# Mutating a nanobody against a Hymenobacter DUF4440 protein

A tryptophan set in a helix is the most distinctive residue of this binding site, which otherwise consists largely of loops dotted with prolines. The target is a DUF4440 domain-containing protein from Hymenobacter, and the binder is a nanobody (VHH).

Target sequence: MQQQDMAKATACMSKNVRFLVNGEPVMSGRDSVTTYWLKRSFSNTSNLKPTPLQMNSDATMGYGTGYYTYDIKPMANLPKGATGRGSYMIASRKEGAIWQFAYIHLAEDPIKPNK

Starting nanobody: EVQVVESGGGLVQPGGSLRLSCAASGFSLSDEYVSIGWYRQAPGNQHERVAIIDFAGDTNYPDSVKGRFTISRDNAKNTGYLQMNSLKSEDTAVYYCATIKQRTLFNIKEYWGQGTQVTVSS

The predicted pose of the binder on its target:
Amino acid sequence: MQQQDMAKATACMSKNVRFLVNGEPVMSGRDSVTTYWLKRSFSNTSNLKPTPLQMNSDATMGYGTGYYTYDIKPMANLPKGATGRGSYMIASRKEGAIWQFAYIHLAEDPIKPNK
Amino acid sequence: EVQVVESGGGLVQPGGSLRLSCAASGFSLSDEYVSIGWYRQAPGNQHERVAIIDFAGDTNYPDSVKGRFTISRDNAKNTGYLQMNSLKSEDTAVYYCATIKQRTLFNIKEYWGQGTQVTVSS
């Protein structure tokens, strides 16, 4: 597992981030997102490829939307793995001197098992 | 109540055959995203997956059983099957059926049976 990749993802989030994804409880706070989403995602997926659609910002706030795809590693019920995809909306806020993710909303599409 | 119940185990001579059944109740195997897997565990060993069939009907087997074991499903009867041919003494184990529903990355529900003993002995 890529511990440095986890640290980079964690550092991009506000301490007070809100994270929503269909099928999961709302995760509030950087520690919650790390514990309940990031650790599982880094352990089970690879090759995340975002495709930005819209981005806009002013001096203190911004947002980005787009689509993403990723690979799901082989697991007990997916022996050849799968592909995942979805869409995102991420709002960012400048907190002090640093831009951080304040709100992350993912809409996951149904996964597609690999043949 | 959701249940998965295995049957069909027993004692068989080397070279023999057995057919295991996996009866599901409390949910439908016709639901999308439901896979059926067969696993085995001999004493002192970890679980080994021996067959899986996904909701699209695609199958997968490890080399240790490939060509000898065949998994299938009959969604109308809400039942999965494992046909085991050319059995060897090393196939002796408790065999477990699991049904696994996974629609998205982490939305996973698993139901396991209690196991059925298969013994291959002269």
């Amino acid at each position: 597992m890529q511990q440095q990749d986890m640290a980079k993802a964690t550092a991009c989030m506000s301490k007070n981030v809100r994270f929503l994804v269909n099928g999961e409880p709302v995760m509030s706070g950087r520690d919650s997102v790390t514990t309940y989403w990031l650790k599982r995602s880094f352990s089970n997926t690879s090759n995340l490829k975002p495709t930005p659609l819209q981005m806009n910002s002013d001096a203190t706030m911004g947002y980005g939307t787009g689509y993403y795809t990723y690979d799901i590693k082989p697991m007990a019920n997916l022996p050849k793995g799968a592909t995942g995809r979805g869409s995102y909306m991420i709002a960012s806020r400048k907190e002090g001197a640093i831009w951080q993710f304040a709100y992350i909303h993912l809409a996951e599409d149904p996964i597609k098992p690999n043949k | 109540e959701v249940q998965v119940v295995e049957s069909g185990g027993g004692l068989v001579q080397p070279g023999g055959s057995l057919r295991l059944s996996c009866a599901a109740s409390g949910f439908s195997l016709s639901d999308e995203y439901v896979s059926i897997g067969w696993y085995r565990q001999a004493p002192g060993n970890q679980h080994e997956r021996v067959a899986i069939i996904d909701f699209a009907g695609d199958t997968n087997y490890p080399d240790s059983v490939k060509g000898r074991f065949t998994i299938s499903r009959d969604n109308a009867k809400n039942t999965g099957y494992l046909q085991m041919n050319s059995l060897k003494s090393e196939d002796t184990a408790v065999y477990y059926c699991a049904t696994i529903k996974q629609r998205t990355l982490f939305n996973i529900k698993e139901y396991w049976g209690q196991g059925t003993q298969v013994t291959v002995s002269s």

Both the structures and the effects on binding are computational predictions that no experiment has tested. Residues are numbered sequentially along each chain, without an antibody numbering scheme. Each variant is compared with the template, the best design so far, which is initially the starting nanobody.

## Ser35 to Trp

Ser35 in the binder's CDR1 only grazes target Asn77. With tryptophan in its place, the variant ranks worse and has no reliable binding pose. The large indole ring may need more room than this position offers, and serine stays.

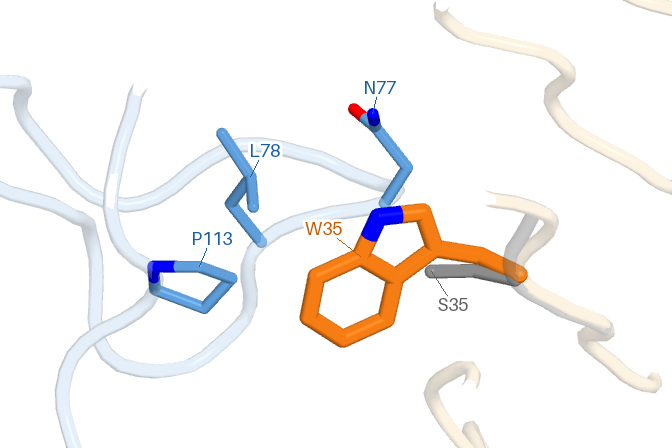
Ser35 to Trp is overlaid on the template's pose near target Asn77, Leu78 and Pro113, with the old side chain gray, the new one orange and target residues blue. Throughout, dashed lines are the polar contacts of just the one model drawn; the text goes by what most predictions agree on, which may be fewer bonds.

## Asp58 to Arg

In CDR2, Asp58 forms a salt bridge with target Lys115. Arginine is predicted to weaken binding, so the template is unchanged. The new contacts are uncertain, but reversing the charge probably turns an attraction to the lysine into repulsion.

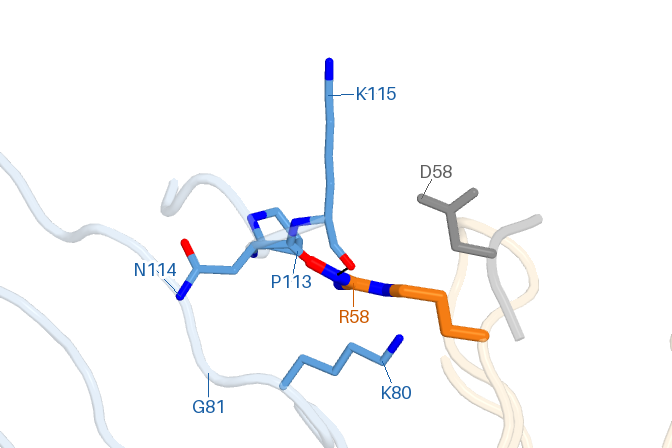
Asp58 to Arg is shown with target Lys80, Asn114 and Lys115.

## Arg103 to Tyr

Arg103 of CDR3 lies against target Pro110, and its backbone hydrogen-bonds to that of target Ile111. The mutation to tyrosine is predicted to be deleterious and is dropped. No convincing pose emerges. Tyrosine could in principle make the same backbone bond, so the loss may concern arginine's charge or shape.

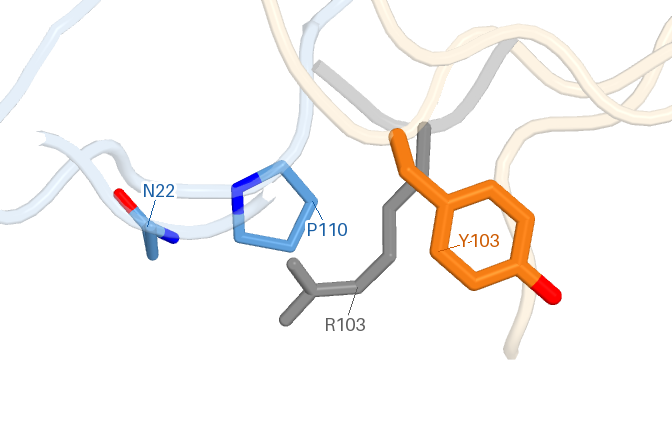
Arg103 to Tyr appears beside target Asn22 and Pro110.

## Asp54 to Asn

Asp54 in CDR2 makes marginal contact with target Pro113. Mutation to its uncharged counterpart, asparagine, is predicted to be neutral, and the template keeps aspartate. Asn54 rests more fully on Pro113 without an evident benefit, and the negative charge seems dispensable here.

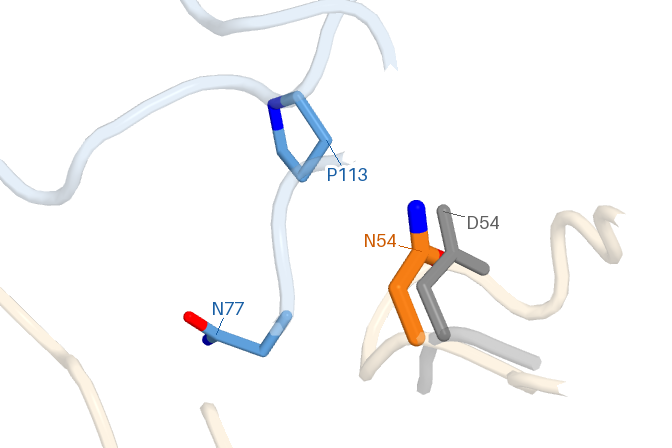
Asp54 to Asn is drawn with target Asn77 and Pro113.

## Ile100 to Leu

Ile100 of CDR3 sits against target Asn77. Changing it to leucine yields a variant that ranks worse and is set aside. Its placement on the target is unresolved. Because the two residues are isomers, the result suggests that the position of the side-chain branch matters.

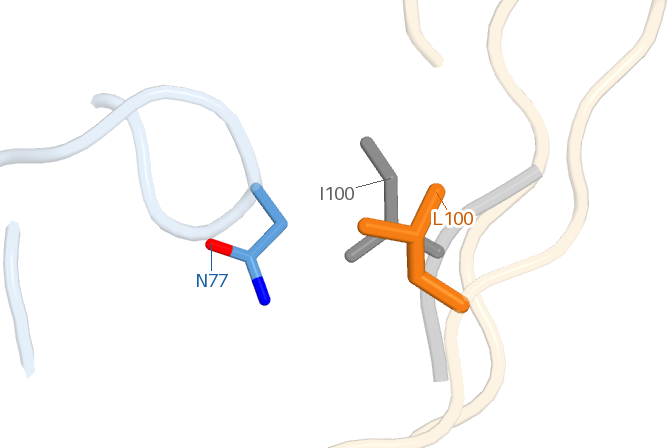
Ile100 to Leu is seen next to target Asn77.

## Asp54 to Gly

Glycine removes the side chain of binder Asp54, a residue that just brushes target Pro113. Predicted binding weakens, and aspartate remains. The model offers no dependable pose. Since asparagine is tolerated, the likely problem is a more flexible CDR2 or the missing side-chain bulk, more than the lost charge.

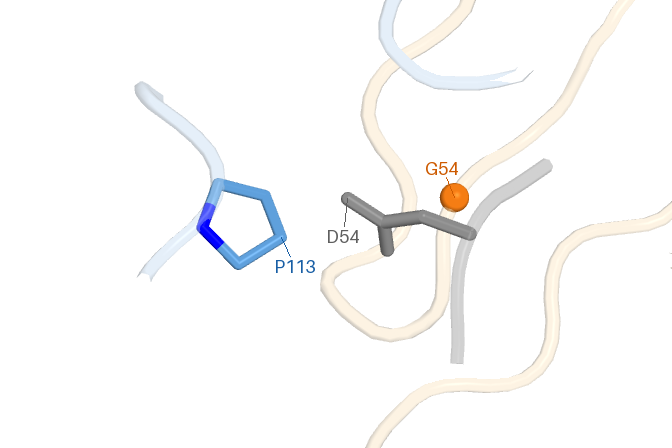
Asp54 to Gly is shown beside target Pro113.

## Thr104 to Ile

Thr104 in CDR3 contacts target Glu108. Isoleucine here is predicted to be deleterious and is not kept. The complex cannot be modeled with confidence, but a larger, wholly nonpolar side chain plausibly suits the neighboring carboxylate less well than threonine with its hydroxyl.

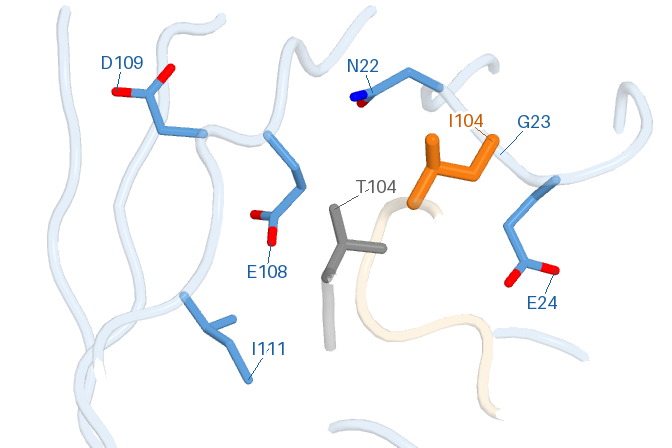
Thr104 to Ile is superimposed on the template's pose near target Glu24, Glu108 and Ile111.

## Ile36 to Val

Ile36 of CDR1 has no consistent contact with the target. Shortened to valine, it gives a variant that ranks better and becomes the template. Val36 makes no lasting contact either, although binder Asp54 now settles against target Pro113. The benefit is probably indirect, perhaps a change in the nanobody's own packing that adjusts CDR2.

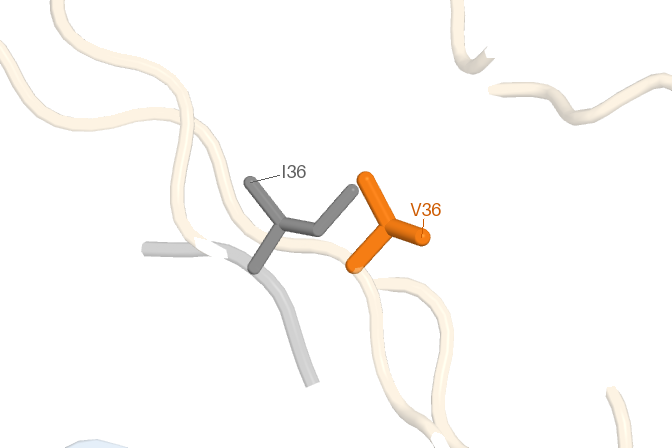
Ile36 to Val is shown with no target residue near enough to draw.

## Asn60 to Tyr

Asn60 in CDR2 leans on target Pro79. Tyrosine is predicted to strengthen binding and joins Val36 in the template.

Tyr60 keeps the Pro79 contact. Elsewhere, the binder's framework Tyr39 gains a hydrogen bond to the backbone of target Ala76, while binder Ile52 loses touch with target Asn77. Aromatic rings often pair well with proline rings, which may explain the gain together with the new hydrogen bond.

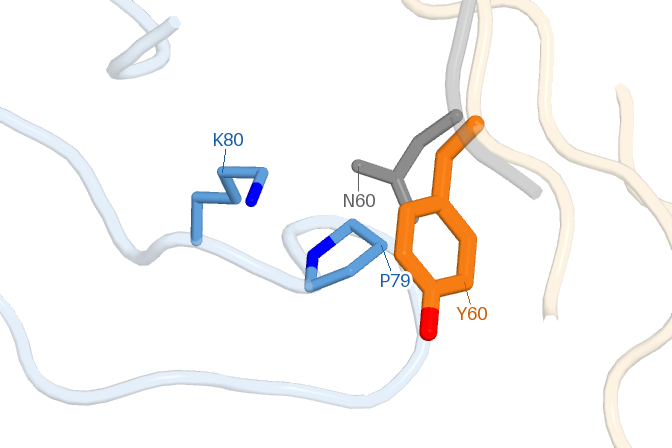
Asn60 to Tyr appears with target Pro79 and Lys80.

## Tyr33 to Leu

Tyr33 of CDR1 rests on target Pro110. The leucine variant ranks far worse, so tyrosine stays. No trustworthy pose is found. Leucine is hydrophobic but has neither a flat ring nor a hydroxyl, suggesting that hydrophobicity alone is not enough beside this proline.

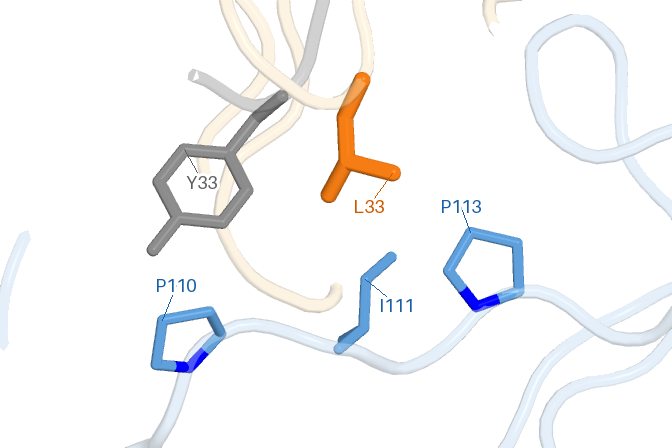
Tyr33 to Leu is drawn near target Pro110, Ile111 and Pro113.

## Ile52 to Val

In the current template, Ile52 of CDR2 touches target Pro79. Trimming it to valine is predicted to be beneficial, and the mutation is carried forward with Val36 and Tyr60.

Val52 still reaches Pro79, and binder Tyr39 now nestles against target Ala76 as well as hydrogen-bonding to it. Removing one carbon may let this target loop sit closer while preserving a nonpolar partner for its proline.

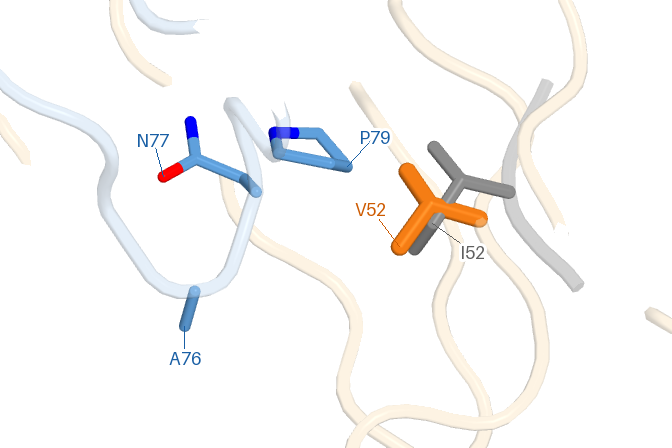
Ile52 to Val is shown with target Ala76, Asn77 and Pro79.

## Phe106 to Met

Phe106 in CDR3 lies along the target's helical residues Trp37, Arg40 and Asn44. With methionine the design ranks about the same, and phenylalanine is retained. Met106 keeps Trp37 and Arg40 as partners but trades Asn44 for target Glu24. A flexible hydrophobic chain can apparently cover this patch about as well as a ring.

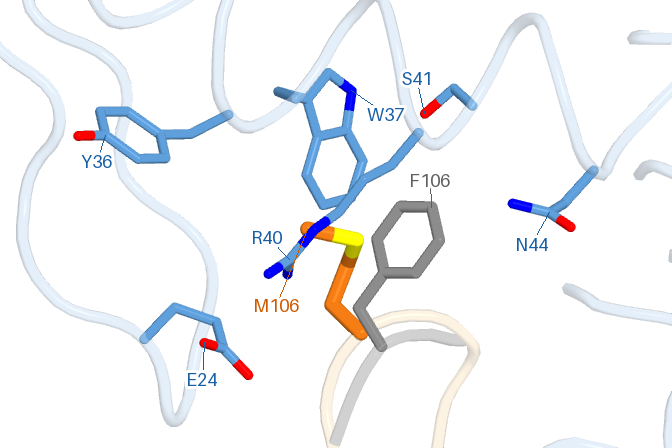
Phe106 to Met is seen among target Glu24, Trp37, Arg40 and Asn44.

## Ser35 to Lys

Lysine puts a long, charged chain in place of binder Ser35, which lightly touches target Asn77. The mutation is predicted to be strongly deleterious and is discarded. The pose is again uncertain. With both tryptophan and lysine disfavored, limited space is the simplest explanation, and burying a charge could add to the cost.

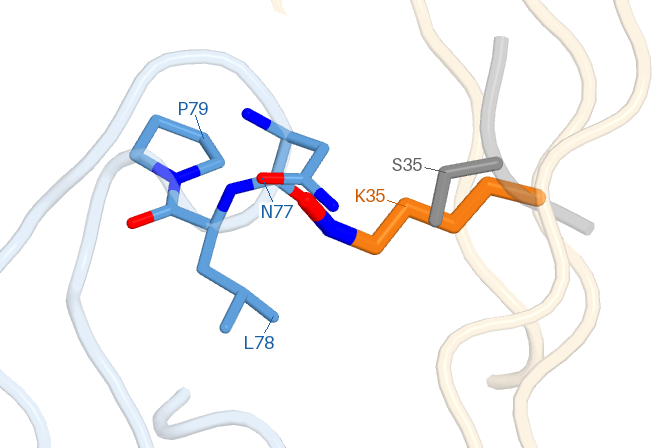
Ser35 to Lys appears near target Asn77, Leu78 and Pro79.

## Ala56 to Phe

Ala56 of CDR2 abuts target Pro113 in this template. Enlarging it to phenylalanine is predicted to weaken binding greatly, so alanine stays.

Phe56 still meets Pro113, but packing is lost between binder Tyr39 and target Ala76, binder Val52 and target Pro79, and binder Phe55 and target Ile111. The ring probably acts as a wedge, keeping its own contact while shifting the surrounding interface.

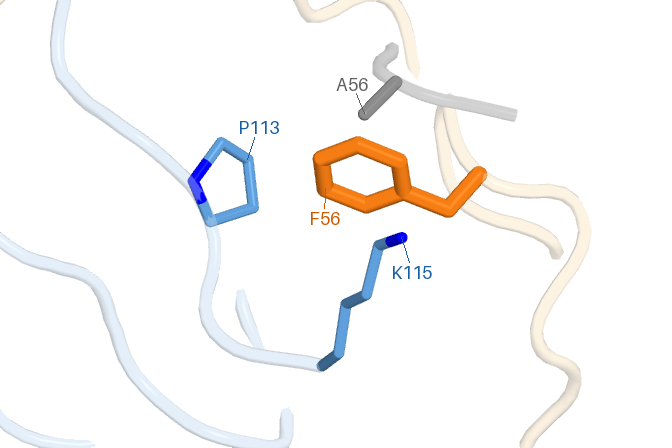
Ala56 to Phe is drawn beside target Pro113 and Lys115.

## Val52 to Thr

Binder Val52 contacts target Pro79, and threonine swaps one of its methyl groups for a hydroxyl. This variant ranks far worse, leaving valine in the template.

Thr52 gives up Pro79 and hydrogen-bonds to the backbone of target Ala76, while binder Tyr39 loses both its bond and its packing there. Binder Arg49 shifts from Pro79 to Ala76, and binder Ser35 and Asp54 pick up target Asn77 and Pro79, respectively. The hydroxyl seems to compete with Tyr39 and reseat the loop less favorably, so a new hydrogen bond need not be a net gain.

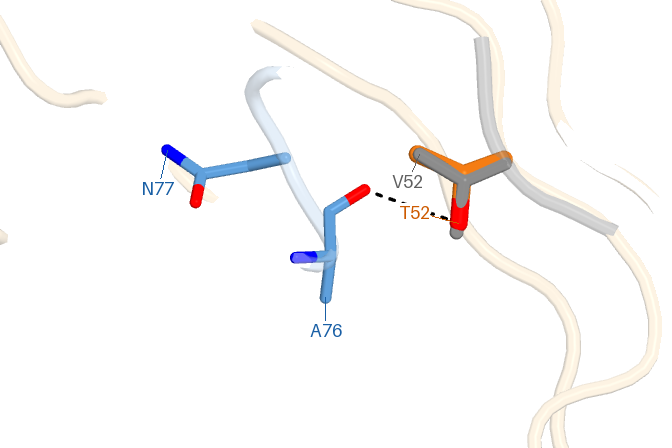
Val52 to Thr is shown near target Ala76 and Asn77, with the template overlaid on the variant's pose.

## Gln102 to Asp

Gln102 of CDR3 hydrogen-bonds to target Asn77 and lies against target Ile111. With aspartate in its place, predicted binding is much weaker, and the mutation is not adopted. The model settles on no clear pose. Glutamine links two target loops, and the shorter, charged aspartate probably cannot span them, nor can its side chain donate a hydrogen bond.

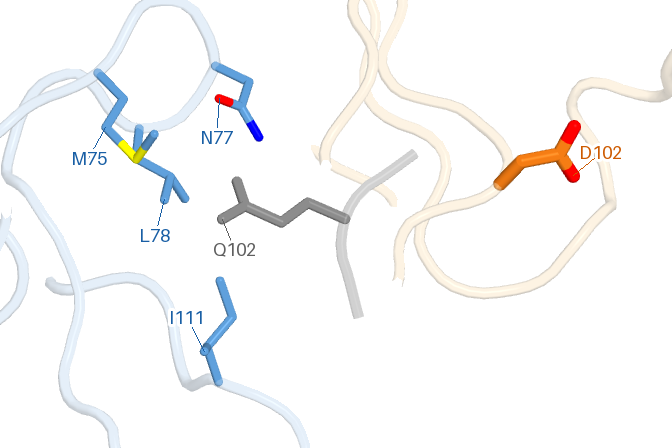
Gln102 to Asp is overlaid on the template's pose near target Met75, Asn77, Leu78 and Ile111.

## Arg103 to Met

Methionine offers a long but uncharged replacement for binder Arg103, which touches target Pro110 and pairs with the backbone of target Ile111. The variant ranks worse, and arginine stays. Met103 preserves both interactions, so the contacts do not explain the result. Taken with the tyrosine variant, it hints that arginine's charged tip contributes, perhaps through attraction to acidic target residues such as Glu108.

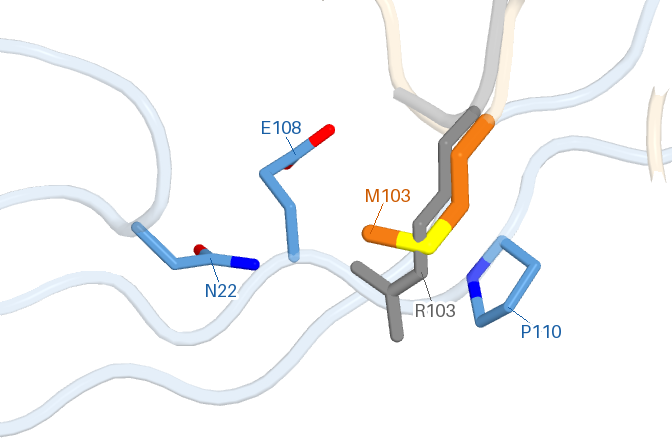
Arg103 to Met appears with target Asn22, Glu108 and Pro110.

## Ile36 to Val, Ile52 to Val and Asn60 to Tyr together

The best design overall carries these three mutations and ranks far better than the starting nanobody. Its interface is predicted with moderate confidence.

Final sequence: EVQVVESGGGLVQPGGSLRLSCAASGFSLSDEYVSVGWYRQAPGNQHERVAVIDFAGDTYYPDSVKGRFTISRDNAKNTGYLQMNSLKSEDTAVYYCATIKQRTLFNIKEYWGQGTQVTVSS

In this model, binder Tyr60 also touches target Lys80 and hydrogen-bonds to the backbone of target Asn114. The initial salt bridge from binder Asp58 to target Lys115 is no longer among the contacts.

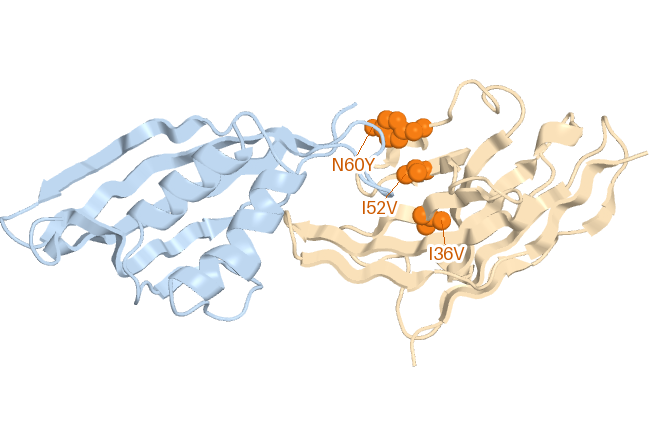
The whole final complex shows the target in pale blue and the binder in pale orange, with the side chains of Val36, Val52 and Tyr60 as orange spheres.

## What this target wants from a binder

Along the target loop from Ala76 to Lys80, the predictions favor a close fit. Target Pro79 is best served by an aromatic residue at binder position 60 and a compact, nonpolar valine at 52, with framework Tyr39 and Arg49 also holding the loop. Around target Asn77, the preferred binder residues are a small Ser35, a beta-branched Ile100 and a hydrogen-bonding Gln102. Valine at binder position 36 appears to help indirectly.

Against the target stretch from Glu108 to Pro113, the predictions favor a binder with aromatic Tyr33, charged Arg103, polar Thr104, small Ala56 and either aspartate or asparagine at 54. The helical patch at target Trp37 accepts phenylalanine or methionine at binder position 106. Binder Phe55 and Leu105 add hydrophobic contacts, the latter with target Thr45, Tyr70 and Ile72, though no variant tests them.

The predictions argue against bulk at binder positions 35 and 56, a hydroxyl at 52, glycine at 54, charge reversal at 58 and a short acidic residue at 102. Overall, they favor aromatic rings against target Pro79 and Pro110 and compact side chains where the target's loops come close.